The target is the bacterial cold shock protein CspA.

Target sequence: MAIGTVKWFNPVKGFGFITPDEGGSDAFVHISAVERAGLSTLQEGQRVNYELQPGRNGKSSAENLSVSE

Starting nanobody, numbered sequentially along the chain: EVQLVESGGGVVQPGGSLRLSCAASGFTFSSYDMYWYRQAAGIERELIASILTSGSSNYVDSVKGRFTISRDNSENTMYLQMNSLRAEDTGLYYCASLSLESAFQGGEPDYWGQGTLVTVSS

Predicted structure:
Amino acid sequence: MAIGTVKWFNPVKGFGFITPDEGGSDAFVHISAVERAGLSTLQEGQRVNYELQPGRNGKSSAENLSVSE
Amino acid sequence: EVQLVESGGGVVQPGGSLRLSCAASGFTFSSYDMYWYRQAAGIERELIASILTSGSSNYVDSVKGRFTISRDNSENTMYLQMNSLRAEDTGLYYCASLSLESAFQGGEPDYWGQGTLVTVSS
């Protein structure tokens, strides 16, 4: 479980990125993960909990999202 | 060799309808998210609609409720049904494709069509 801040998210493009609190590379987030969390979109600066899952191409993406305070 | 070829543009009166097509070849169409962009004279190209590999569609507010994006993976073709057209919809309409690989790298489309012109004039 990780915590981060939404760097940007574009629901028309269908993806965005989260800046991890712990540092390191930004986490890719696809709109499907946002929809599975019961959200319609993410807002820049929004604090979220997430899990990095191994993605295609060896790159990780954010899953199991929830809003953090 | 990758090609995206738009068609269906034309001249139409305000309130009219047009259906644009984007025929794709040279890549695995079903694996790409697909997009419509438009460009009015003197303005940067803007994203207006998307249809993802899942079939989900999304729109910018200015076209929501008037435009419908769809795709037919068996025909390697994406469509844009444009209803209730307005003068501000005039422009060159482009289709674009984006792989997940390119989305991870910053989200710029892999391939672009050459565009089809839509003119809405009274």

Every structure and binding effect described here is computed, not measured.

## Trial 1: E101G

The binder's E101, in the CDR3 loop, rests against target N57. Glycine removes its side chain. Would you keep the E101G variant or drop it?

Prediction: Either way; binding hardly shifts. G101 has no lasting contact with the target, which suggests that touching N57 is worth little here. The starting design remains the incumbent, the best design so far.

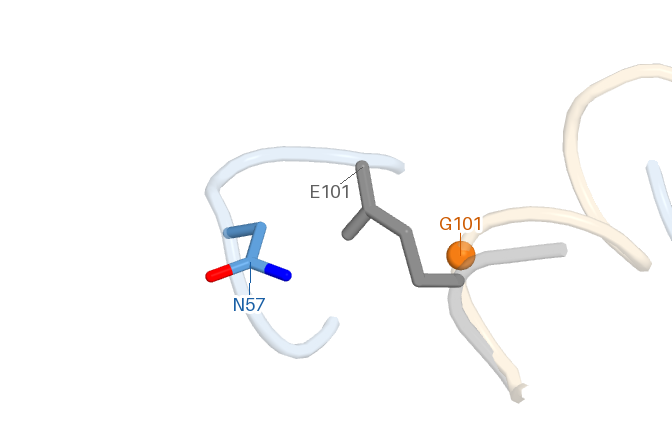
E101G beside target N57, with the old side chain in gray, the new one in orange and target residues in blue. Dashes in these pictures mark polar contacts in a single prediction; some don't hold up in repeat predictions, and the text doesn't count them.

## Trial 2: E101T

The same glutamate next to target N57 now becomes threonine. Would dropping E101T mean missing a better binder?

Prediction: No, it binds about the same, and the incumbent stays. T101 only grazes N57. Neither the length nor the charge of glutamate seems important at this position.

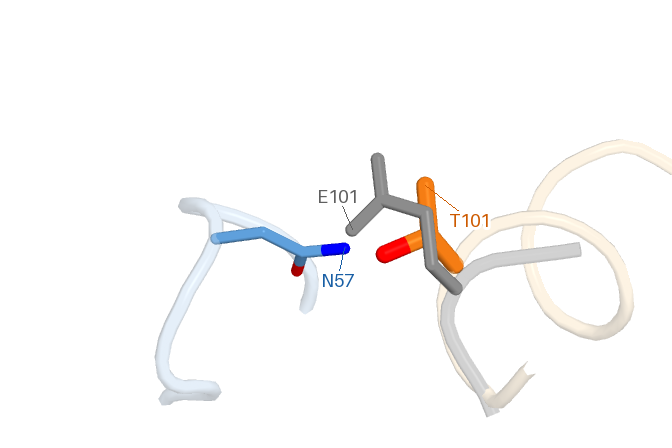
E101T beside target N57.

## Trial 3: N58S/Y59P

In the binder's CDR2, N58 lies against target P11 and V12 and hydrogen-bonds to the P11 backbone, while Y59 brushes V12. Does N58S/Y59P reduce binding?

Prediction: Yes, it does, so the incumbent stays. The variant cannot be placed reliably on the target. Proline may distort the local backbone, but its effect cannot be separated from the serine's.

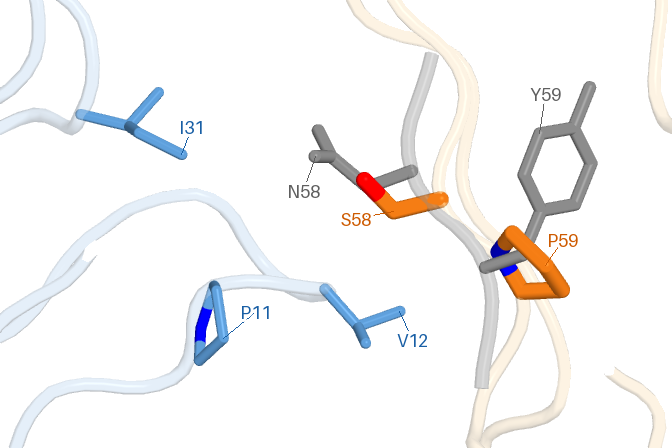
N58S/Y59P with target P11, V12 and I31.

## Trial 4: S56R/N58G

Binder S56 only just reaches target E35, while N58 holds its hydrogen bond to target P11 and leans on P11 and V12. In which direction does S56R/N58G push binding?

Prediction: Sharply upward, and both changes enter the incumbent. R56 forms a salt bridge with E35 and lies against target I31, while G58 keeps only a faint contact with V12. Arginine plausibly suits this helical patch, offering a long stem to the isoleucine and a positive tip to the glutamate. This trial alone cannot divide the credit.

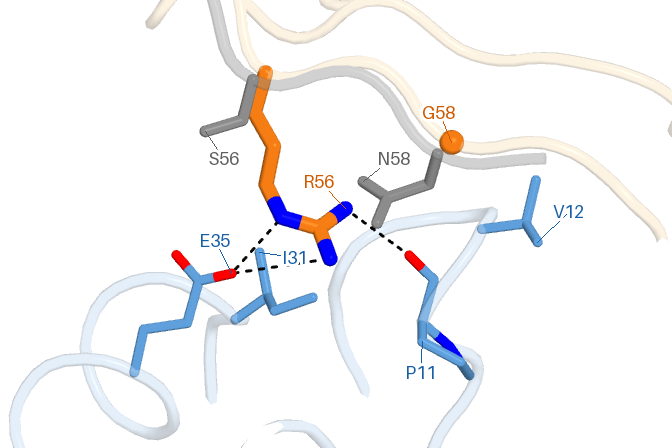
S56R/N58G with target P11, V12, I31 and E35.

## Trial 5: A103M

A103, in the binder's CDR3, nestles against the rings of target F15 and F28. How does A103M affect recognition of the target?

Prediction: Recognition suffers, so alanine stays. M103 touches the same two rings, and the contacts offer no clear explanation. Perhaps the longer, more flexible side chain fits less comfortably than a methyl group.

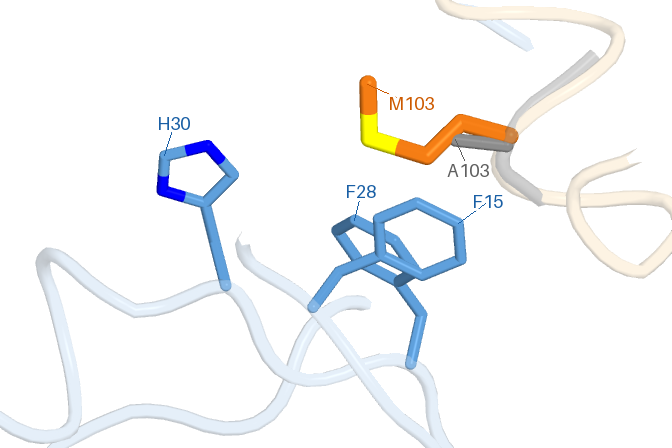
A103M with target F15, F28 and H30.

## Trial 6: L52Y

The binder's L52, in CDR2, lightly touches target K13, G14, H30 and I31. Would you keep L52Y or drop it?

Prediction: Drop it; binding suffers badly. Yet Y52 hydrogen-bonds to the target backbone at P11 and V12 and presses on G14 and I31. Binder D33 gains a hydrogen bond to target H30, and binder V60 meets target V12. Meanwhile, binder R56 leaves I31 and lies against target E35.

The bulky ring may displace the arginine from a better arrangement, though the contacts do not readily explain so large a loss.

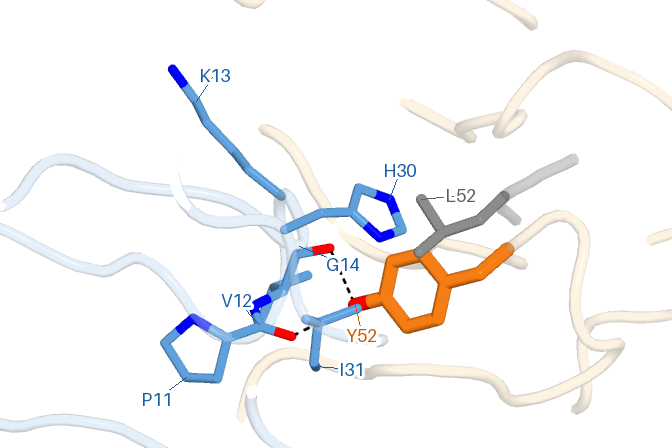
L52Y with target P11, V12, K13, G14, H30 and I31.

## Trial 7: Y35D

Binder Y35, in CDR1, lies against target K13 and hydrogen-bonds to its backbone. Aspartate would put a negative charge near that lysine. Would discarding Y35D mean missing a better binder?

Prediction: No, drop it; binding declines steeply. No reliable bound structure emerges. Aspartate is probably too short to reproduce the tyrosine's hydrogen bond, and it has no ring to support the lysine.

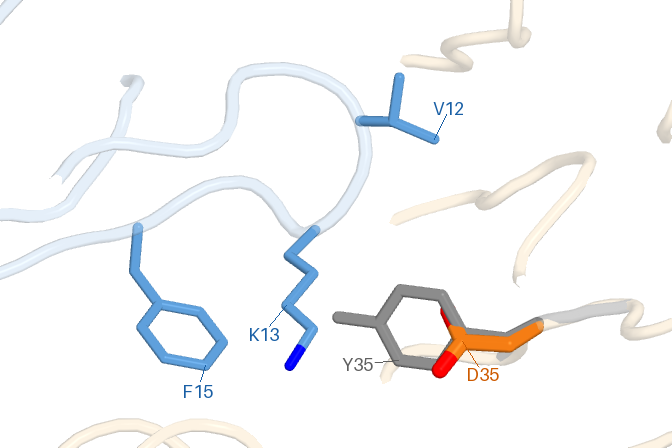
Y35D laid onto the earlier design's pose, with target V12, K13 and F15.

## Trial 8: A103L/F104V

Binder A103 contacts target F15 and F28, and its neighbour F104 sits against target F28 and K59. Both replacements are hydrophobic. Does A103L/F104V reduce binding?

Prediction: Yes, greatly, and the incumbent stands. The variant's placement is too uncertain to read contacts from. Leucine may crowd the target's rings, as methionine perhaps does, but valine could also contribute to the loss.

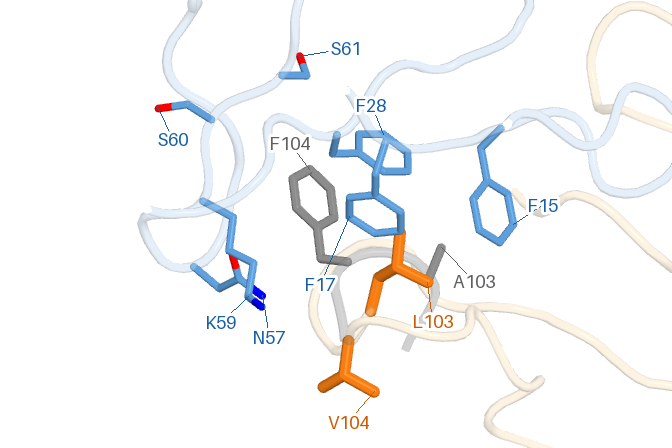
A103L/F104V with target residues including F15, F17, F28 and K59.

## Trial 9: F104D/G107R

In the binder's CDR3, F104 rests on target F28 and K59, while G107 skims target K13 and F15. Which way does F104D/G107R push binding?

Prediction: Far downward, so neither change is kept. The binder shifts on the target, with D104 merely grazing K59. R107 settles against F15, which binder A103 loses. Binder D33 gains a hydrogen bond to target H30, and binder L100 also meets that histidine. Lost packing on F28 and competition for F15 are both plausible causes.

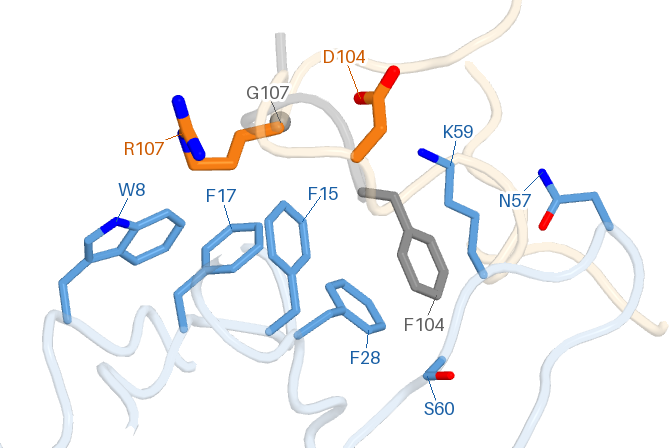
F104D/G107R with target residues including W8, F15, F28 and K59.

## Trial 10: S50G/P109Y

The binder's S50, in CDR2, touches target V12 and hydrogen-bonds to its backbone. P109, in CDR3, has no consistent target contact. What does S50G/P109Y do to recognition?

Prediction: Recognition improves, and both changes join the incumbent. G50 only brushes V12, and Y109 only brushes target K13, so direct contacts do not explain the gain. Adding a glycine or removing a proline might let the loops settle more favorably, but neither change is tested alone.

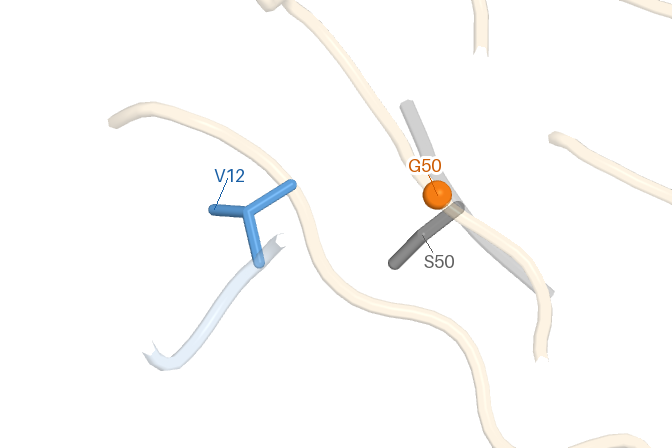
S50G beside target V12.

## Trial 11: A103M/G106F

Binder A103 sits against target F15 and F28. Further along CDR3, G106 makes glancing contact with target W8 and F17. Would you keep A103M/G106F or drop it?

Prediction: Drop it; binding suffers heavily. There is no trustworthy pose to inspect. A103M is already unfavorable alone in an earlier incumbent, and phenylalanine may add crowding or restrict a bend that glycine allows.

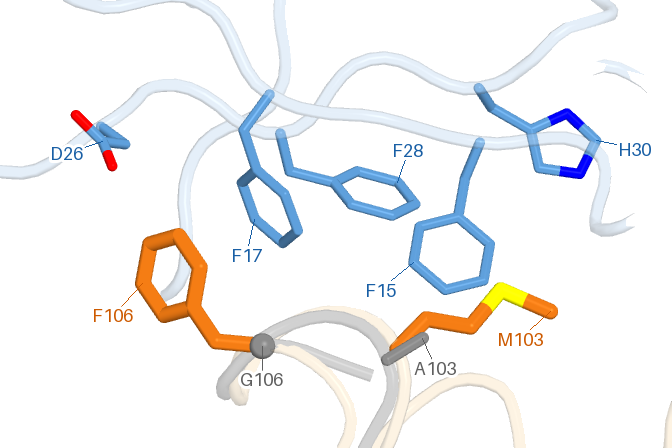
A103M/G106F with target F15, F17, D26, F28 and H30.

## Trial 12: F104Q

In the incumbent, binder F104 contacts target F28, K59 and S61. Glutamine trades its ring for a polar amide. Would passing over F104Q mean missing a better binder?

Prediction: Yes, keep it; it binds better and becomes the incumbent. Q104 still lies against F28 and K59 and adds a hydrogen bond to target N57. Binder L100 gains contact with F28, while binder E101 loses a salt bridge to K59. Glutamine seems to suit this border between aromatic and polar surface, being long enough to pack and able to hydrogen-bond.

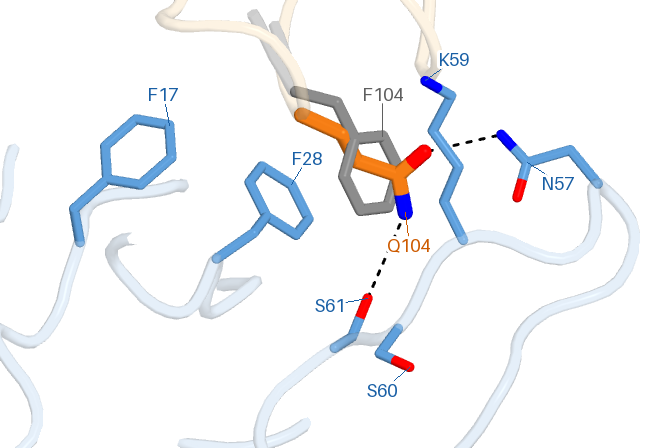
F104Q with target F17, F28, N57, K59, S60 and S61.

## Trial 13: Y59V

The binder's Y59 has only marginal contact with target V12. Does Y59V reduce binding?

Prediction: No, binding holds about level, and the incumbent stays. V59 touches V12 just as lightly, so the ring appears dispensable. The earlier loss with N58S/Y59P is therefore unlikely to come simply from removing tyrosine.

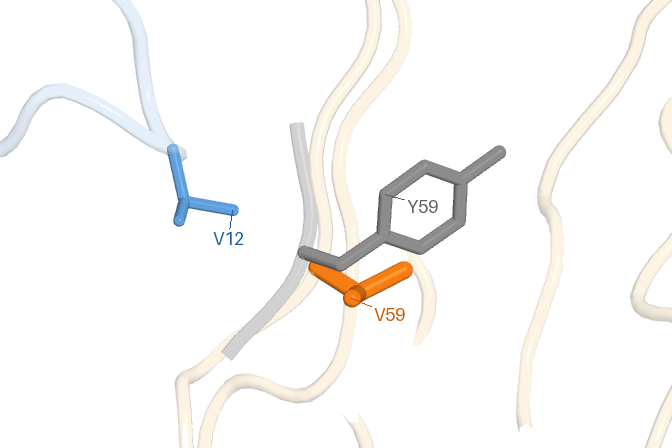
Y59V beside target V12.

## Trial 14: R56S/Q104F

Binder R56 now hydrogen-bonds to the target's P11 backbone as well as engaging I31 and E35. Binder Q104 contacts target F28, N57 and K59. In which direction does R56S/Q104F, restoring both starting residues, push binding?

Prediction: Downward, and the incumbent stands. S56 has no stable target contact. F104 rests on target F28, K59 and S61 but cannot hydrogen-bond to N57 as glutamine does. Binder E101 picks up a bond to N57, apparently without making up for the losses.

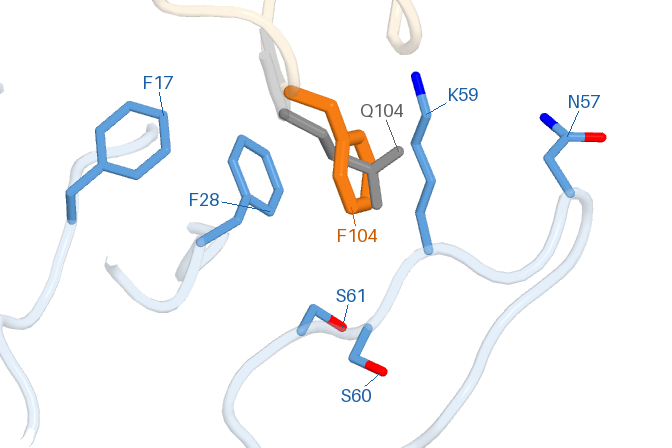
Q104F with target F17, F28, N57, K59, S60 and S61.

## Trial 15: R56S

Here only binder R56 changes, the residue that spans target P11, I31 and E35. How does R56S affect recognition?

Prediction: Recognition suffers, so arginine stays. Serine again makes no lasting contact, probably because it is too short. This isolates a contribution from R56, though it does not tell us whether the salt bridge, the packing or the hydrogen bond matters most.

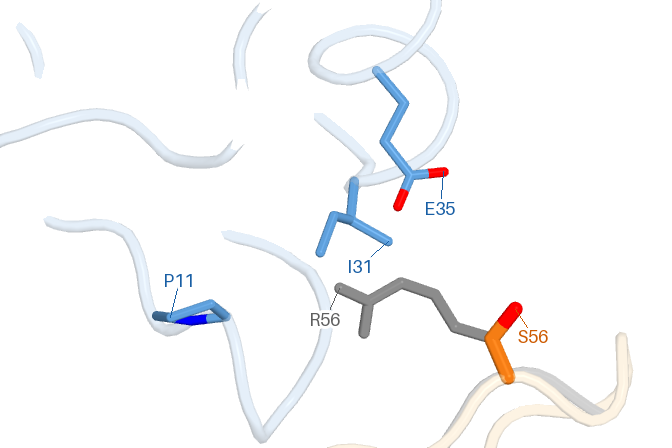
R56S with target P11, I31 and E35.

## Trial 16: L52D/G106R

Binder L52 skirts target K13, G14, H30 and I31, and binder G106 grazes target W8 and F17. Both positions now receive a charge. Would you keep L52D/G106R or drop it?

Prediction: Drop it; binding falls a long way. The bound arrangement is uncertain, leaving no contacts to interpret. Either charge could be costly to shield from water, and arginine may need more room than the glycine site offers.

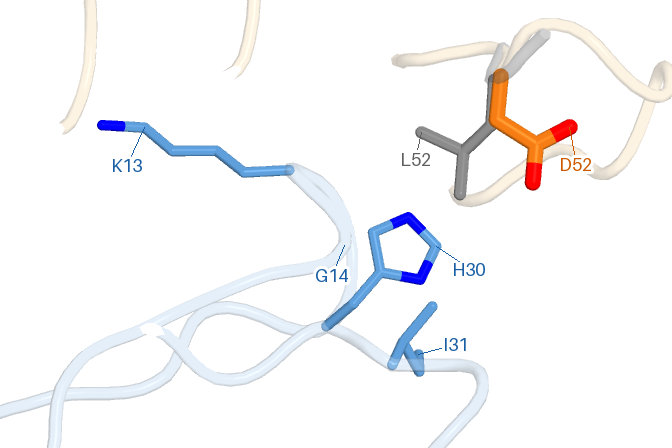
L52D laid onto the earlier design's pose, with target K13, G14, H30 and I31.

## Trial 17: L52I/Y109R

Binder L52, loosely touching target K13, G14, H30 and I31, becomes its isomer. Binder Y109, which just reaches K13, becomes arginine. Would leaving out L52I/Y109R mean missing a better binder?

Prediction: No, drop it; binding declines sharply. I52 presses on H30 and I31, while R109 makes no regular target contact. Binder E108 gains a salt bridge to K13, but the hydrogen bonds from binder R56 to target P11 and from binder Q104 to target N57 disappear. The pair may disturb both loops, and neither change can be blamed alone.

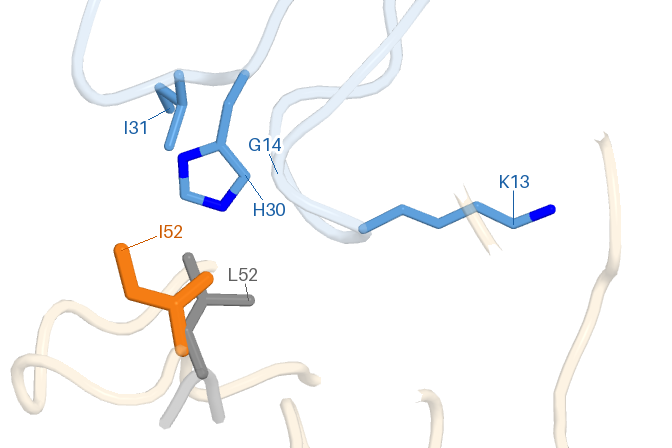
L52I with target K13, G14, H30 and I31.

## Trial 18: L98I/Q104G

In CDR3, binder L98 rests on target F15. Binder Q104 lies against target F28 and K59 and hydrogen-bonds to N57. Does L98I/Q104G reduce binding?

Prediction: Yes, by a wide margin, and the incumbent stays. I98 scarcely reaches F15, and G104 only skims target F17 and F28. Looser packing over the aromatic surface and the missing hydrogen bond probably contribute, although each change's share is unknown.

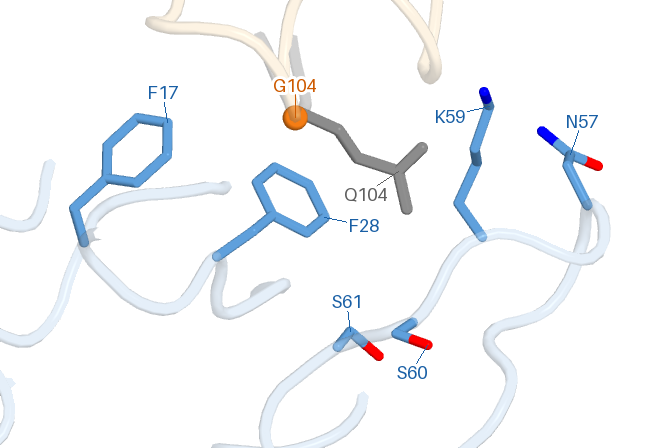
Q104G with target F17, F28, N57, K59, S60 and S61.

## What CspA wants from a binder

The best design overall carries S50G/S56R/N58G/F104Q/P109Y. It is predicted to bind far better than the starting nanobody, with a confidently modelled interface.

Final sequence: EVQLVESGGGVVQPGGSLRLSCAASGFTFSSYDMYWYRQAAGIERELIAGILTSGRSGYVDSVKGRFTISRDNSENTMYLQMNSLRAEDTGLYYCASLSLESAQQGGEYDYWGQGTLVTVSS

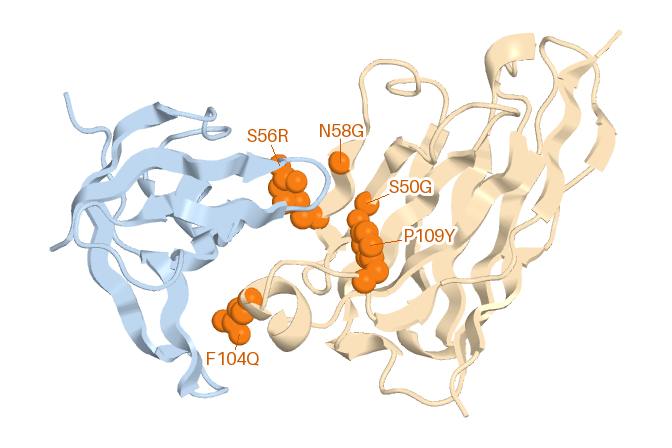
The whole final complex, with the target in pale blue, the binder in pale orange and the side chains that differ from the start as orange spheres.

The predictions favor covering the target's aromatic strand residues with closely fitting aliphatic side chains: binder L98 on target F15, L100 on target F28, and a small A103 against both. Next door, binder position 104 does best with glutamine among the residues tried, packing against target F28 and K59 while hydrogen-bonding to N57.

They also favor a long, positive side chain at binder position 56, where arginine reaches target E35, I31 and the P11 backbone. The target's V12 and K13 are held by the binder's framework L47, with binder Y35 supplying a ring against K13 and a hydrogen bond to its backbone. Binder G50, G58 and Y109 belong to favorable pairs, but their individual value is unknown. Binder positions 101 and 59 tolerate the single changes tried, without gain.

The predictions argue against extra bulk at binder positions 52 and 103, and against aspartate in place of Y35. More tentatively, since the evidence comes from paired changes, they favor keeping binder L98, G106 and G107 and avoiding proline at 59 or short side chains at 104. On this surface, added contacts are a poor guide to predicted binding when they disturb those already in place.